# Designing a nanobody against a deazaflavin-dependent oxidoreductase

The target was a nitroreductase family deazaflavin-dependent oxidoreductase from Actinomycetes.

Target sequence: MTDSSFRPERTYRPSRWRHIENVAMSTFTRAGLVPHSYLLATRGRRTGKIRRNPVLVVDLHGKRWLVAPYGSVGWVHNARAAGDVELSRRRDTRRYSIREVSAEEAGPVLRRYIELASATRRYFEASRNDPVERFVAEAGHHPVFELLPPT

Starting nanobody, numbered sequentially: QVQLVESGGGLVQAGGSLRLSCAASERISSLFSMGWFRQAPGKEREFVAAIVVRTGSTDYADSVKGRFTISRDNNKNTISLQMNSLKPEDTAVYYCAAKTFWGFPGPSDDYAHWGQGTQVTVSS

A model of the two together, with the target as the first chain:
């Protein structure tokens, strides 16, 4: 599988509109108005500053998971360095330890993820009707973390 | 899957007006944002206007500010683009696009749902 199929054509948008969208989405996520979505807080590994962004939390087999469909972006680096994250929804804020999972564990989670997150399906070669093995094969492009109780 | 269908394009003289409409196959209140983009021959697709469906917040490209107005109609399940004081450089195919709440895992640059486009031609 080549990287070209994971890099959809970018569409130019002004940075101001991106800001307006990001603020609105974060507000809706914090208010609990976006199903399955939480506001993720991570500590910047270099600055120590708290970074916040919305994420989708996958529920599967009694466990909860984070998925990074775009790969090792900023929040992924921060989460790996800290070993924990904070998730907020409505008035509930909780801290979790995280464990980055193997490709074999990630496969079922990624398949479930694309059922929930239709807009990001184009970042995946596999479709929701494909066997889990197709998602295992591309798990290296989509980091997955299990959410665990804090230590 | 969200389907989007544009209408209202056509030929108009410079200084004239057109109103584009975009119908969605789902209620637009279930979408996060919608917008209009355009592409002239030989040019990259460019942002024209967009709206956060639930709040009504909007933004416009500098080249169309004051001339174009994006609006929403939740009852008709559409967004519209009122284009006034049209210029020949507004000639392009205009596309409606939408983002769901789940297209936001990172850079938020990608609208996932697009219409087929409608031609707007402004003669001098």
């Amino acid at each position: 599988m080549t990287d070209s199929s994971f890099r959809p054509e970018r569409t130019y948008r002004p940075s101001r509109w991106r800001h307006i969208e990001n603020v609105a989405m974060s507000t809706f996520t914090r208010a609990g108005l976006v199903p399955h979505s939480y506001l993720l807080a991570t500590r910047g590994r270099r600055t120590g500053k708290i970074r916040r962004n919305p994420v989708l939390v996958v529920d599967l087999h009694g466990k909860r998971w984070l998925v990074a469909p775009y790969g090792s972006v900023g929040w992924v680096h921060n989460a790996r360095a800290a070993g924990d994250v904070e998730l907020s929804r409505r008035r509930d804020t909780r801290r979790y330890s995280i464990r980055e999972v193997s490709a074999e564990e990630a496969g079922p989670v990624l398949r479930r993820y694309i059922e929930l997150a239709s807009a990001t399906r184009r970042y995946f070669e596999a479709s929701r009707n494909d066997p889990v093995e197709r998602f295992v094969a591309e798990a290296g492009h989509h980091p997955v973390f299990e959410l665990l109780p804090p230590t | 899957q969200v389907q989007l269908v544009e209408s209202g394009g056509g030929l108009v003289q410079a200084g004239g007006s057109l109103r584009l409409s975009c119908a969605a196959s789902e209620r637009i209140s279930s979408l996060f944002s919608m917008g209009w983009f355009r592409q002239a021959p030989g040019k990259e697709r460019e942002f024209v206007a967009a709206i956060v469906v639930r709040t009504g917040s909007t933004d416009y490209a500098d080249s169309v500010k004051g001339r174009f107005t994006i609006s929403r109609d939740n009852n008709k399940n559409t967004i519209s683009l009122q284009m006034n004081s049209l210029k020949p450089e507004d000639t392009a195919v205009y596309y409606c696009a939408a983002k769901t709440f789940w297209g936001f895992p990172g850079p938020s640059d990608d609208y996932a749902h697009w219409g087929q486009g409608t031609q707007v031609t402004v003669s001098s």

Nobody measured binding here; every structure and outcome came from computational prediction.

## The CDR3 aromatics and CDR2

We began in the binder's CDR3 with F104L and Y111F. Phe104 had rested against target Asn22, Met25 and Pro54, while Tyr111 lay on target Arg13 and hydrogen-bonded to Trp17 and Glu21. Set against the starting design, the variant was predicted to bind about equally well. Leu104 kept only Met25, Phe111 grazed Trp17 and Glu21, and binder Ser33 gained contact with Trp17. The tyrosine's hydroxyl seemed dispensable in this combination, but we kept the original as the working design.

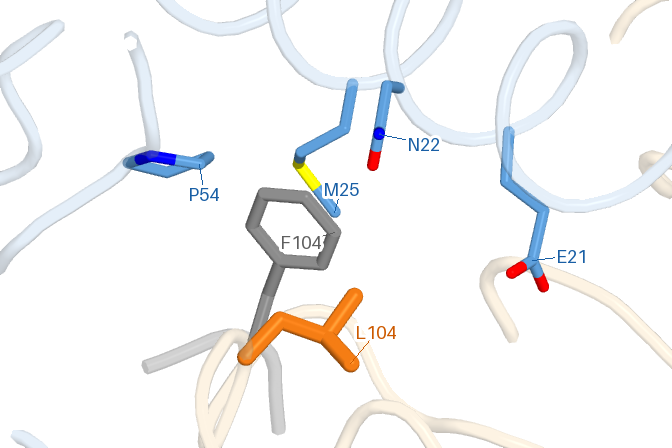
F104L near target Glu21, Asn22, Met25 and Pro54, with the old side chain gray, the new one orange and target residues blue. Here and below, any dashes link polar atoms that lie close in one sampled model; the text counts only contacts that most of the models share.

Next came A50M and F104V. Ala50, in CDR2, sat against target Trp17, and Phe104 had the partners we just met. Predicted affinity turned out far lower, and no reliable binding arrangement emerged. Methionine may have crowded the tryptophan, or valine may have filled too little space; the pairing left that open.

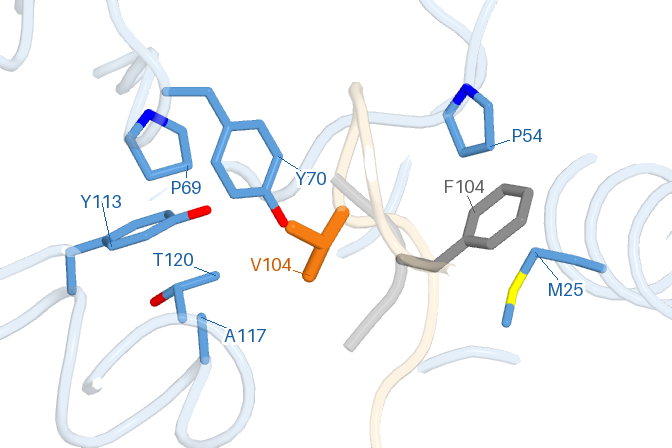
F104V with target Met25, Pro54, Tyr70 and their neighbours.

Then we paired I51L in CDR2 with P107Y in CDR3. Ile51 only brushed target Trp17, whereas Pro107 leaned on target Tyr70. The model indicated a greatly weakened interface and could not place the binder with confidence. Trading a compact, rigid proline for tyrosine could have reshaped the loop, although I51L may have contributed.

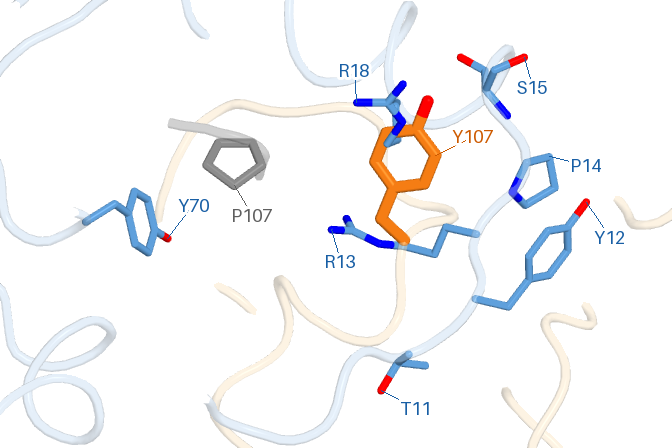
P107Y overlaid on the earlier design's pose, near target Arg13, Arg18 and Tyr70.

R54K and Y111E followed. Arg54, in CDR2, skimmed target Phe28 and Leu33, and Tyr111 bridged target Arg13, Trp17 and Glu21. After these mutations, the binder showed a predicted loss in affinity, again with an uncertain placement. Lysine preserved a charge, while glutamate replaced a ring with an acid. The latter looked more disruptive, but this variant could not separate them.

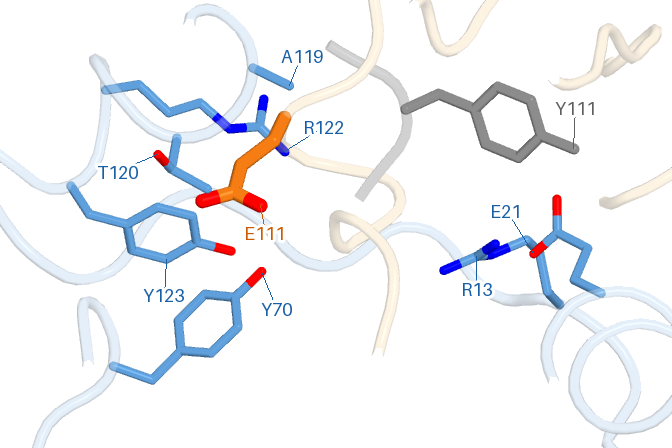
Y111E overlaid on the earlier design's pose, near target Arg13, Glu21 and Arg122.

## The CDR3 backbone and the surroundings of target Glu21

S108G removed a CDR3 side chain that had no consistent contact with the target. When we assessed it, the variant outperformed the working design in predicted binding. The Gly108 backbone hydrogen-bonded to target Arg122. Elsewhere, binder Glu44 formed a salt bridge with target Arg10, binder Trp102 reached target Leu116, and the backbone of binder Phe104 bonded to target Tyr70. Glycine permits bends that other residues resist, so it probably let the loop settle more closely. This became the working design.

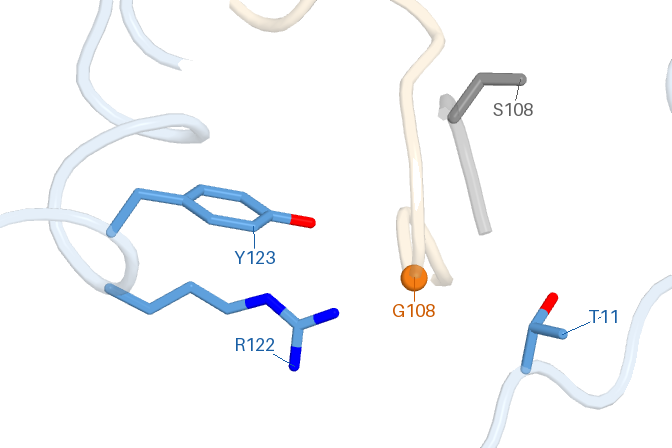
S108G with the old binder overlaid on the new pose, near target Thr11, Arg122 and Tyr123.

On that background we tried K99R and G103L, both in CDR3. Lys99 formed a salt bridge with target Glu21, close to the like charge of target Arg13, and Gly103 hardly met target Ala119. The variant was an equivalent binder, as modelled. Arg99 kept both charge relationships, and Leu103 nestled against target Ala119 and Thr120, but binder Arg54 left target Phe28. Gains and losses may have cancelled, and we kept neither mutation.

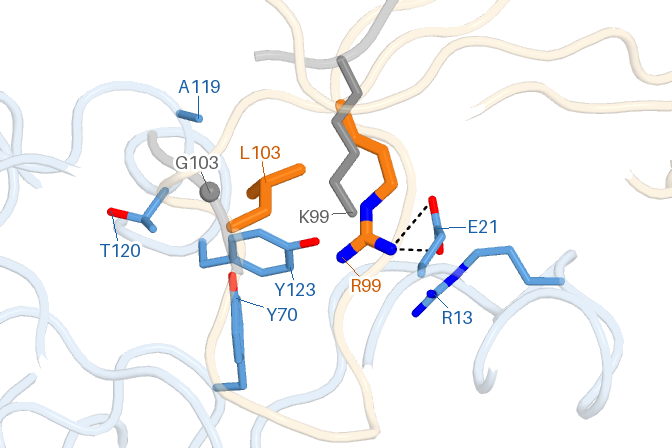
K99R and G103L near target Arg13, Glu21, Ala119 and Thr120.

S33V took us to CDR1, where Ser33 hydrogen-bonded to target Glu21. Computed affinity came out much lower, with no dependable structure for the complex. Valine is bulkier and has no hydroxyl, so it likely crowded the acid while depriving it of a partner.

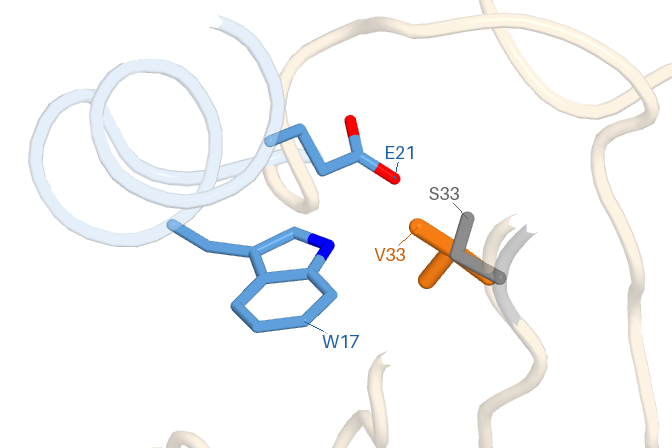
S33V overlaid on the earlier design's pose, beside target Trp17 and Glu21.

We then tested Y111E alone, replacing the tyrosine that lay on target Arg13 and bonded to Trp17 and Glu21. The model reported a severely weakened interface and found no convincing placement. This time the glutamate was responsible by itself. Since phenylalanine had been tolerated alongside F104L, the likely problems were the missing ring and a negative charge near Glu21.

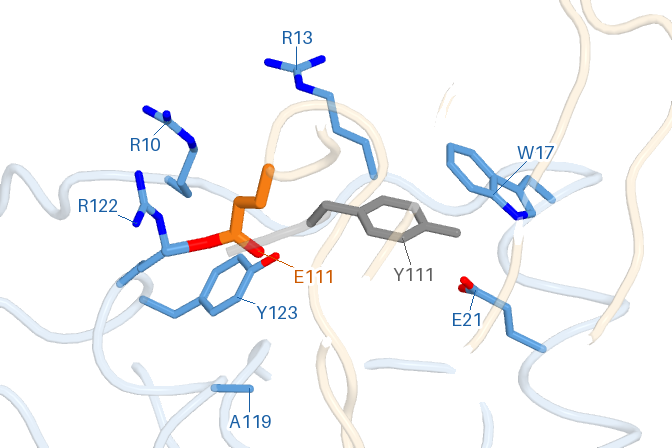
Y111E among target Arg13, Trp17, Glu21 and Arg122.

F104I and D109T came together. By now Phe104 covered target Met25, Ser37 and the strand from Pro54 to Leu56, with its backbone bonded to Tyr70. Asp109 made a salt bridge to target Arg13 and backbone hydrogen bonds to Arg13 and Tyr123. The expected result was a loss in affinity relative to the working design. Ile104 shifted to target Val55, Pro69 and Tyr70, while Thr109 retained only glancing contacts. Either the smaller hydrophobic footprint or the missing charge could have explained it.

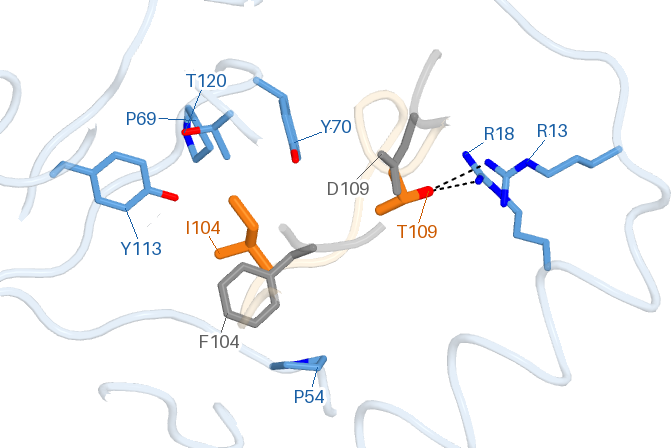
F104I and D109T near target Arg13, Arg18, Pro54, Pro69 and Tyr70.

## The middle of CDR3 and the interface rim

W102P and G103H changed adjacent CDR3 positions. Trp102 lay against target Pro35, His36 and Leu116 and shared a backbone hydrogen bond with Ala119, which Gly103 just grazed. In the prediction, this binder outperformed the working design. Pro102 touched target Ala117, while His103 pressed against target Glu21 and Met25 and hydrogen-bonded to Asn22. Binder Pro105 also reached target Pro54. Proline may have stiffened the turn while histidine supplied a polar ring suited to that mixed helical surface. Neither was tested alone, and both entered the working design.

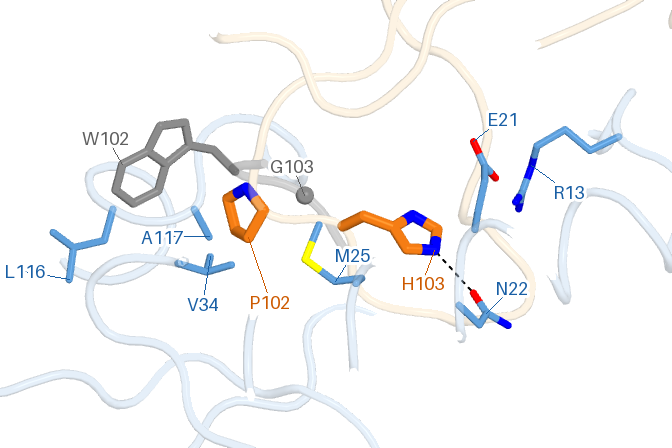
W102P and G103H with target Glu21, Asn22, Met25, Val34, Leu116 and Ala117.

Now consider T58D in CDR2 with A112N in CDR3. Thr58 lightly touched target Trp17 and Ile20, and Ala112 did the same with target Arg122. Against the working design, the variant was a stronger predicted binder. Asp58 remained peripheral, though near the positive target Arg16, and Asn112 settled on target Ala119. Binder Phe37, Arg54 and Phe104 gained contact with target Arg13, Phe28 and Thr120, respectively. Yet binder Tyr60 and Asp62 released target Arg16, and binder Tyr111 lost its bond to target Glu21. These mixed changes offered no clear explanation. We carried both mutations forward.

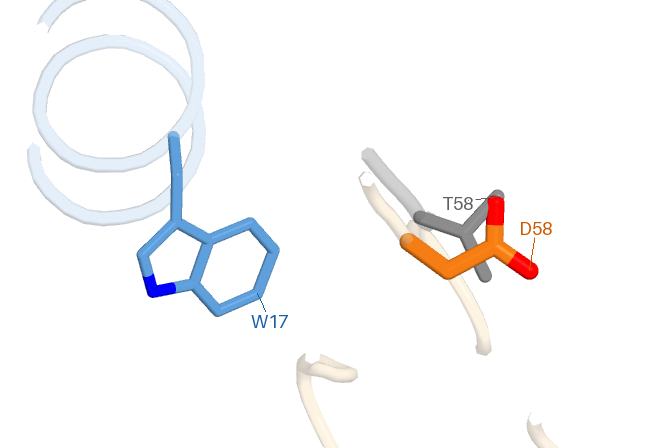
T58D beside target Trp17.

F101R altered a CDR3 ring that sat on target Met25, Phe28 and Val34. Modelled affinity turned out far lower. Arg101 found no stable partner, and binder His103 lost its hold on target Glu21 and Asn22. That greasy patch apparently offered a charged side chain nothing to replace the aromatic packing.

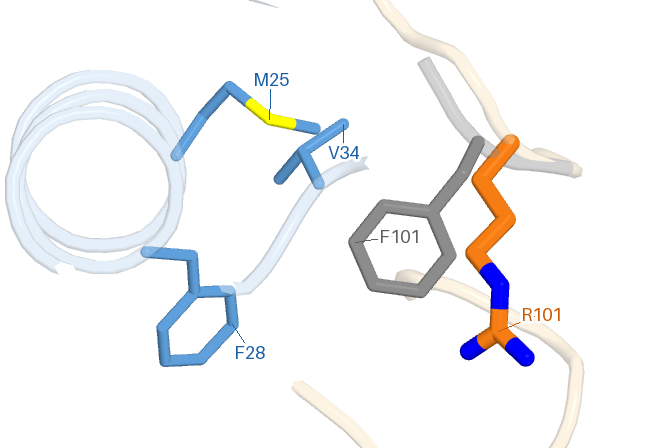
F101R with target Met25, Phe28 and Val34.

G106V added a branched side chain where the binder's backbone hydrogen-bonded to target Arg10. According to the model, it weakened the interface sharply. Val106 touched target Tyr70, but the Arg10 bond disappeared, His103 again let go of target Glu21 and Asn22, and Phe104 left target Thr120. The loop probably depended on a shape or close approach that glycine allowed.

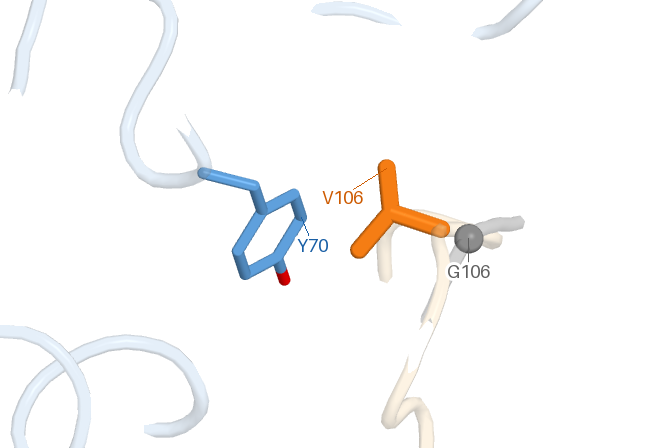
G106V beside target Tyr70.

## The target helix and the flanking CDR3 contacts

Back in CDR1, we made F32L. Phe32 spanned Glu21, Ala24, Met25 and Phe28 on the target helix. After the mutation, the binder showed a computed drop in affinity. Leu32 kept all of these except Ala24, and binder His103 slipped off Glu21, although binder Ser33 and Lys99 drew against it. A flat ring seemingly covered this helix better than a smaller aliphatic group.

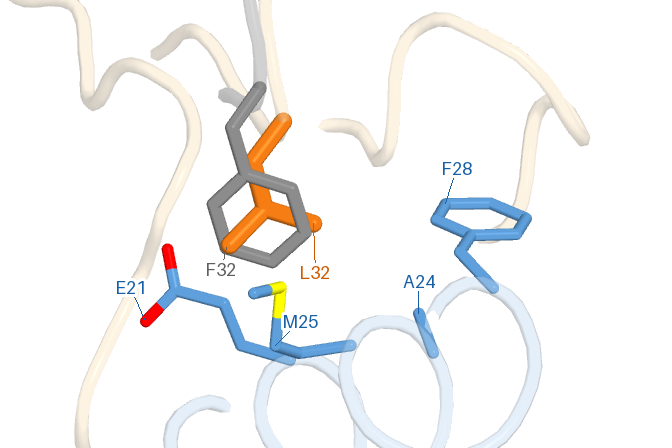
F32L against target Glu21, Ala24, Met25 and Phe28.

D59Y was combined with G106Q. Asp59, in CDR2, lay against target Arg16, Trp17 and Ile20, forming a salt bridge with Arg16 and a hydrogen bond to the Trp17 backbone. Gly106 held target Arg10 through its backbone. On assessment, the variant was predicted to underperform the working design by a wide margin. Tyr59 kept the packing and added target Pro14, but lost the polar links. Gln106, like valine before it, exchanged Arg10 for Tyr70. Losing the glycine might have been enough, so the cost of D59Y remained uncertain.

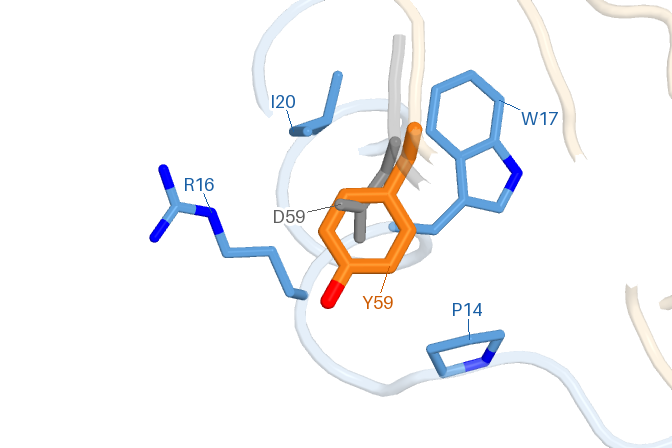
D59Y with target Pro14, Arg16, Trp17 and Ile20.

We also tried A50T and R54F in CDR2, where Ala50 met target Trp17 and Arg54 now rested on target Phe28. Compared with the working design, this was a much weaker binder in the model. Both new residues kept those partners, but framework Phe47 lost target Pro14 and Trp17, and framework Phe37 lost target Arg13. Extra bulk at position 50 may have pushed the framework away, which would fit the A50M variant, though both carried a second mutation.

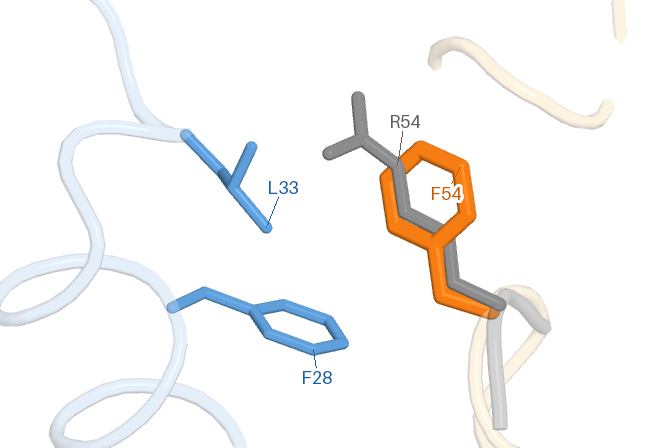
R54F beside target Phe28 and Leu33.

P107R and D109S returned us to CDR3. Pro107 lay on target Tyr70, and Asp109 held target Arg13 by a salt bridge and a backbone hydrogen bond, despite the nearby negative target Glu21. Predicted affinity proved far lower. Arg107 made no lasting contact, Ser109 only skimmed target Arg13 and Ala119, and binder Gly106 lost target Arg10. Adding positive charge and removing negative charge probably suited this arginine-rich surface poorly, and the loop may also have missed its proline.

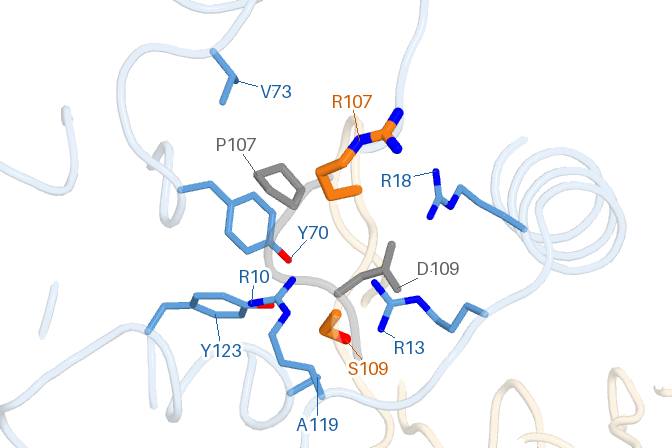
P107R and D109S near target Arg10, Arg13, Arg18 and Tyr70.

H103G and G108A moved a glycine from one CDR3 position to another. His103 touched target Glu21 and Met25 and bonded to Asn22, while Gly108 now just brushed target Tyr70 and Tyr123. The model described a much weakened interface, with no trustworthy placement. Glycine at 103 had been workable beside Trp102, so the histidine may have mattered especially beside proline. Alanine at 108 could also have restricted the loop.

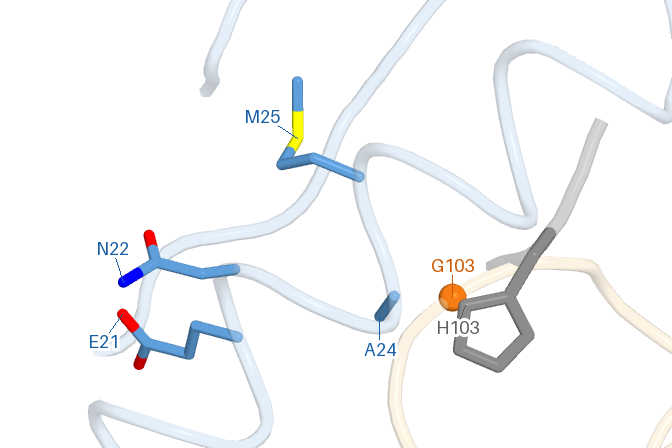
H103G near target Glu21, Asn22, Ala24 and Met25.

## What the target wants from a binder

The best design overall carried T58D, W102P, G103H, S108G and A112N. It was predicted to bind far better than the starting nanobody, with a confidently modelled interface.

Final sequence: QVQLVESGGGLVQAGGSLRLSCAASERISSLFSMGWFRQAPGKEREFVAAIVVRTGSDDYADSVKGRFTISRDNNKNTISLQMNSLKPEDTAVYYCAAKTFPHFPGPGDDYNHWGQGTQVTVSS

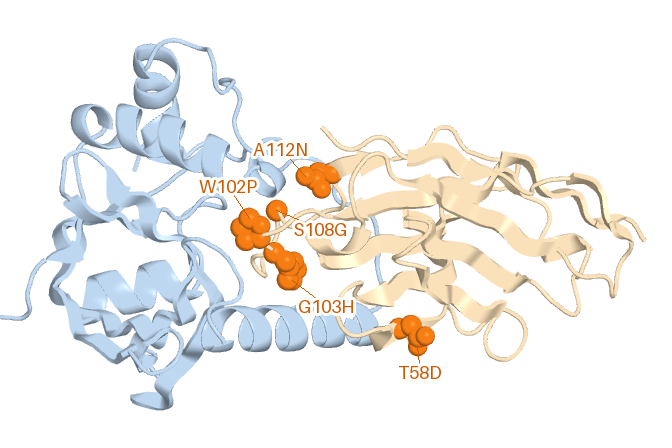
The final complex, with the target pale blue, the binder pale orange and side chains differing from the start as orange spheres.

The predictions favored aromatic binder residues at 32 and 101, covering target Met25 and Phe28. Around target Trp17, they favored keeping the small Ala50 alongside binder Phe47 and Val52. Target Glu21 was best served by a hydroxyl at binder 33, a positive charge at 99 and an uncharged ring at 111.

Within CDR3, the favored arrangement was Pro102 with His103, a sizeable hydrophobic residue at 104, proline at 107 and glycines at 106 and 108. Binder Asp59, Asp109 and Asp110 paired with target Arg16, Arg13 and Arg122, respectively, although none was tested in isolation. Asp58 and Asn112 were favored as a pair.

The predictions argued most directly against valine at binder 33 or 106, arginine at 101, glutamate at 111 and, less strongly, leucine at 32. Paired mutations also suggested avoiding extra bulk at 50 and the loss of Pro107 or Asp109. Overall, the modelled target preferred rings on its greasy patch, acids facing its arginines and a CDR3 able to bend closely against it.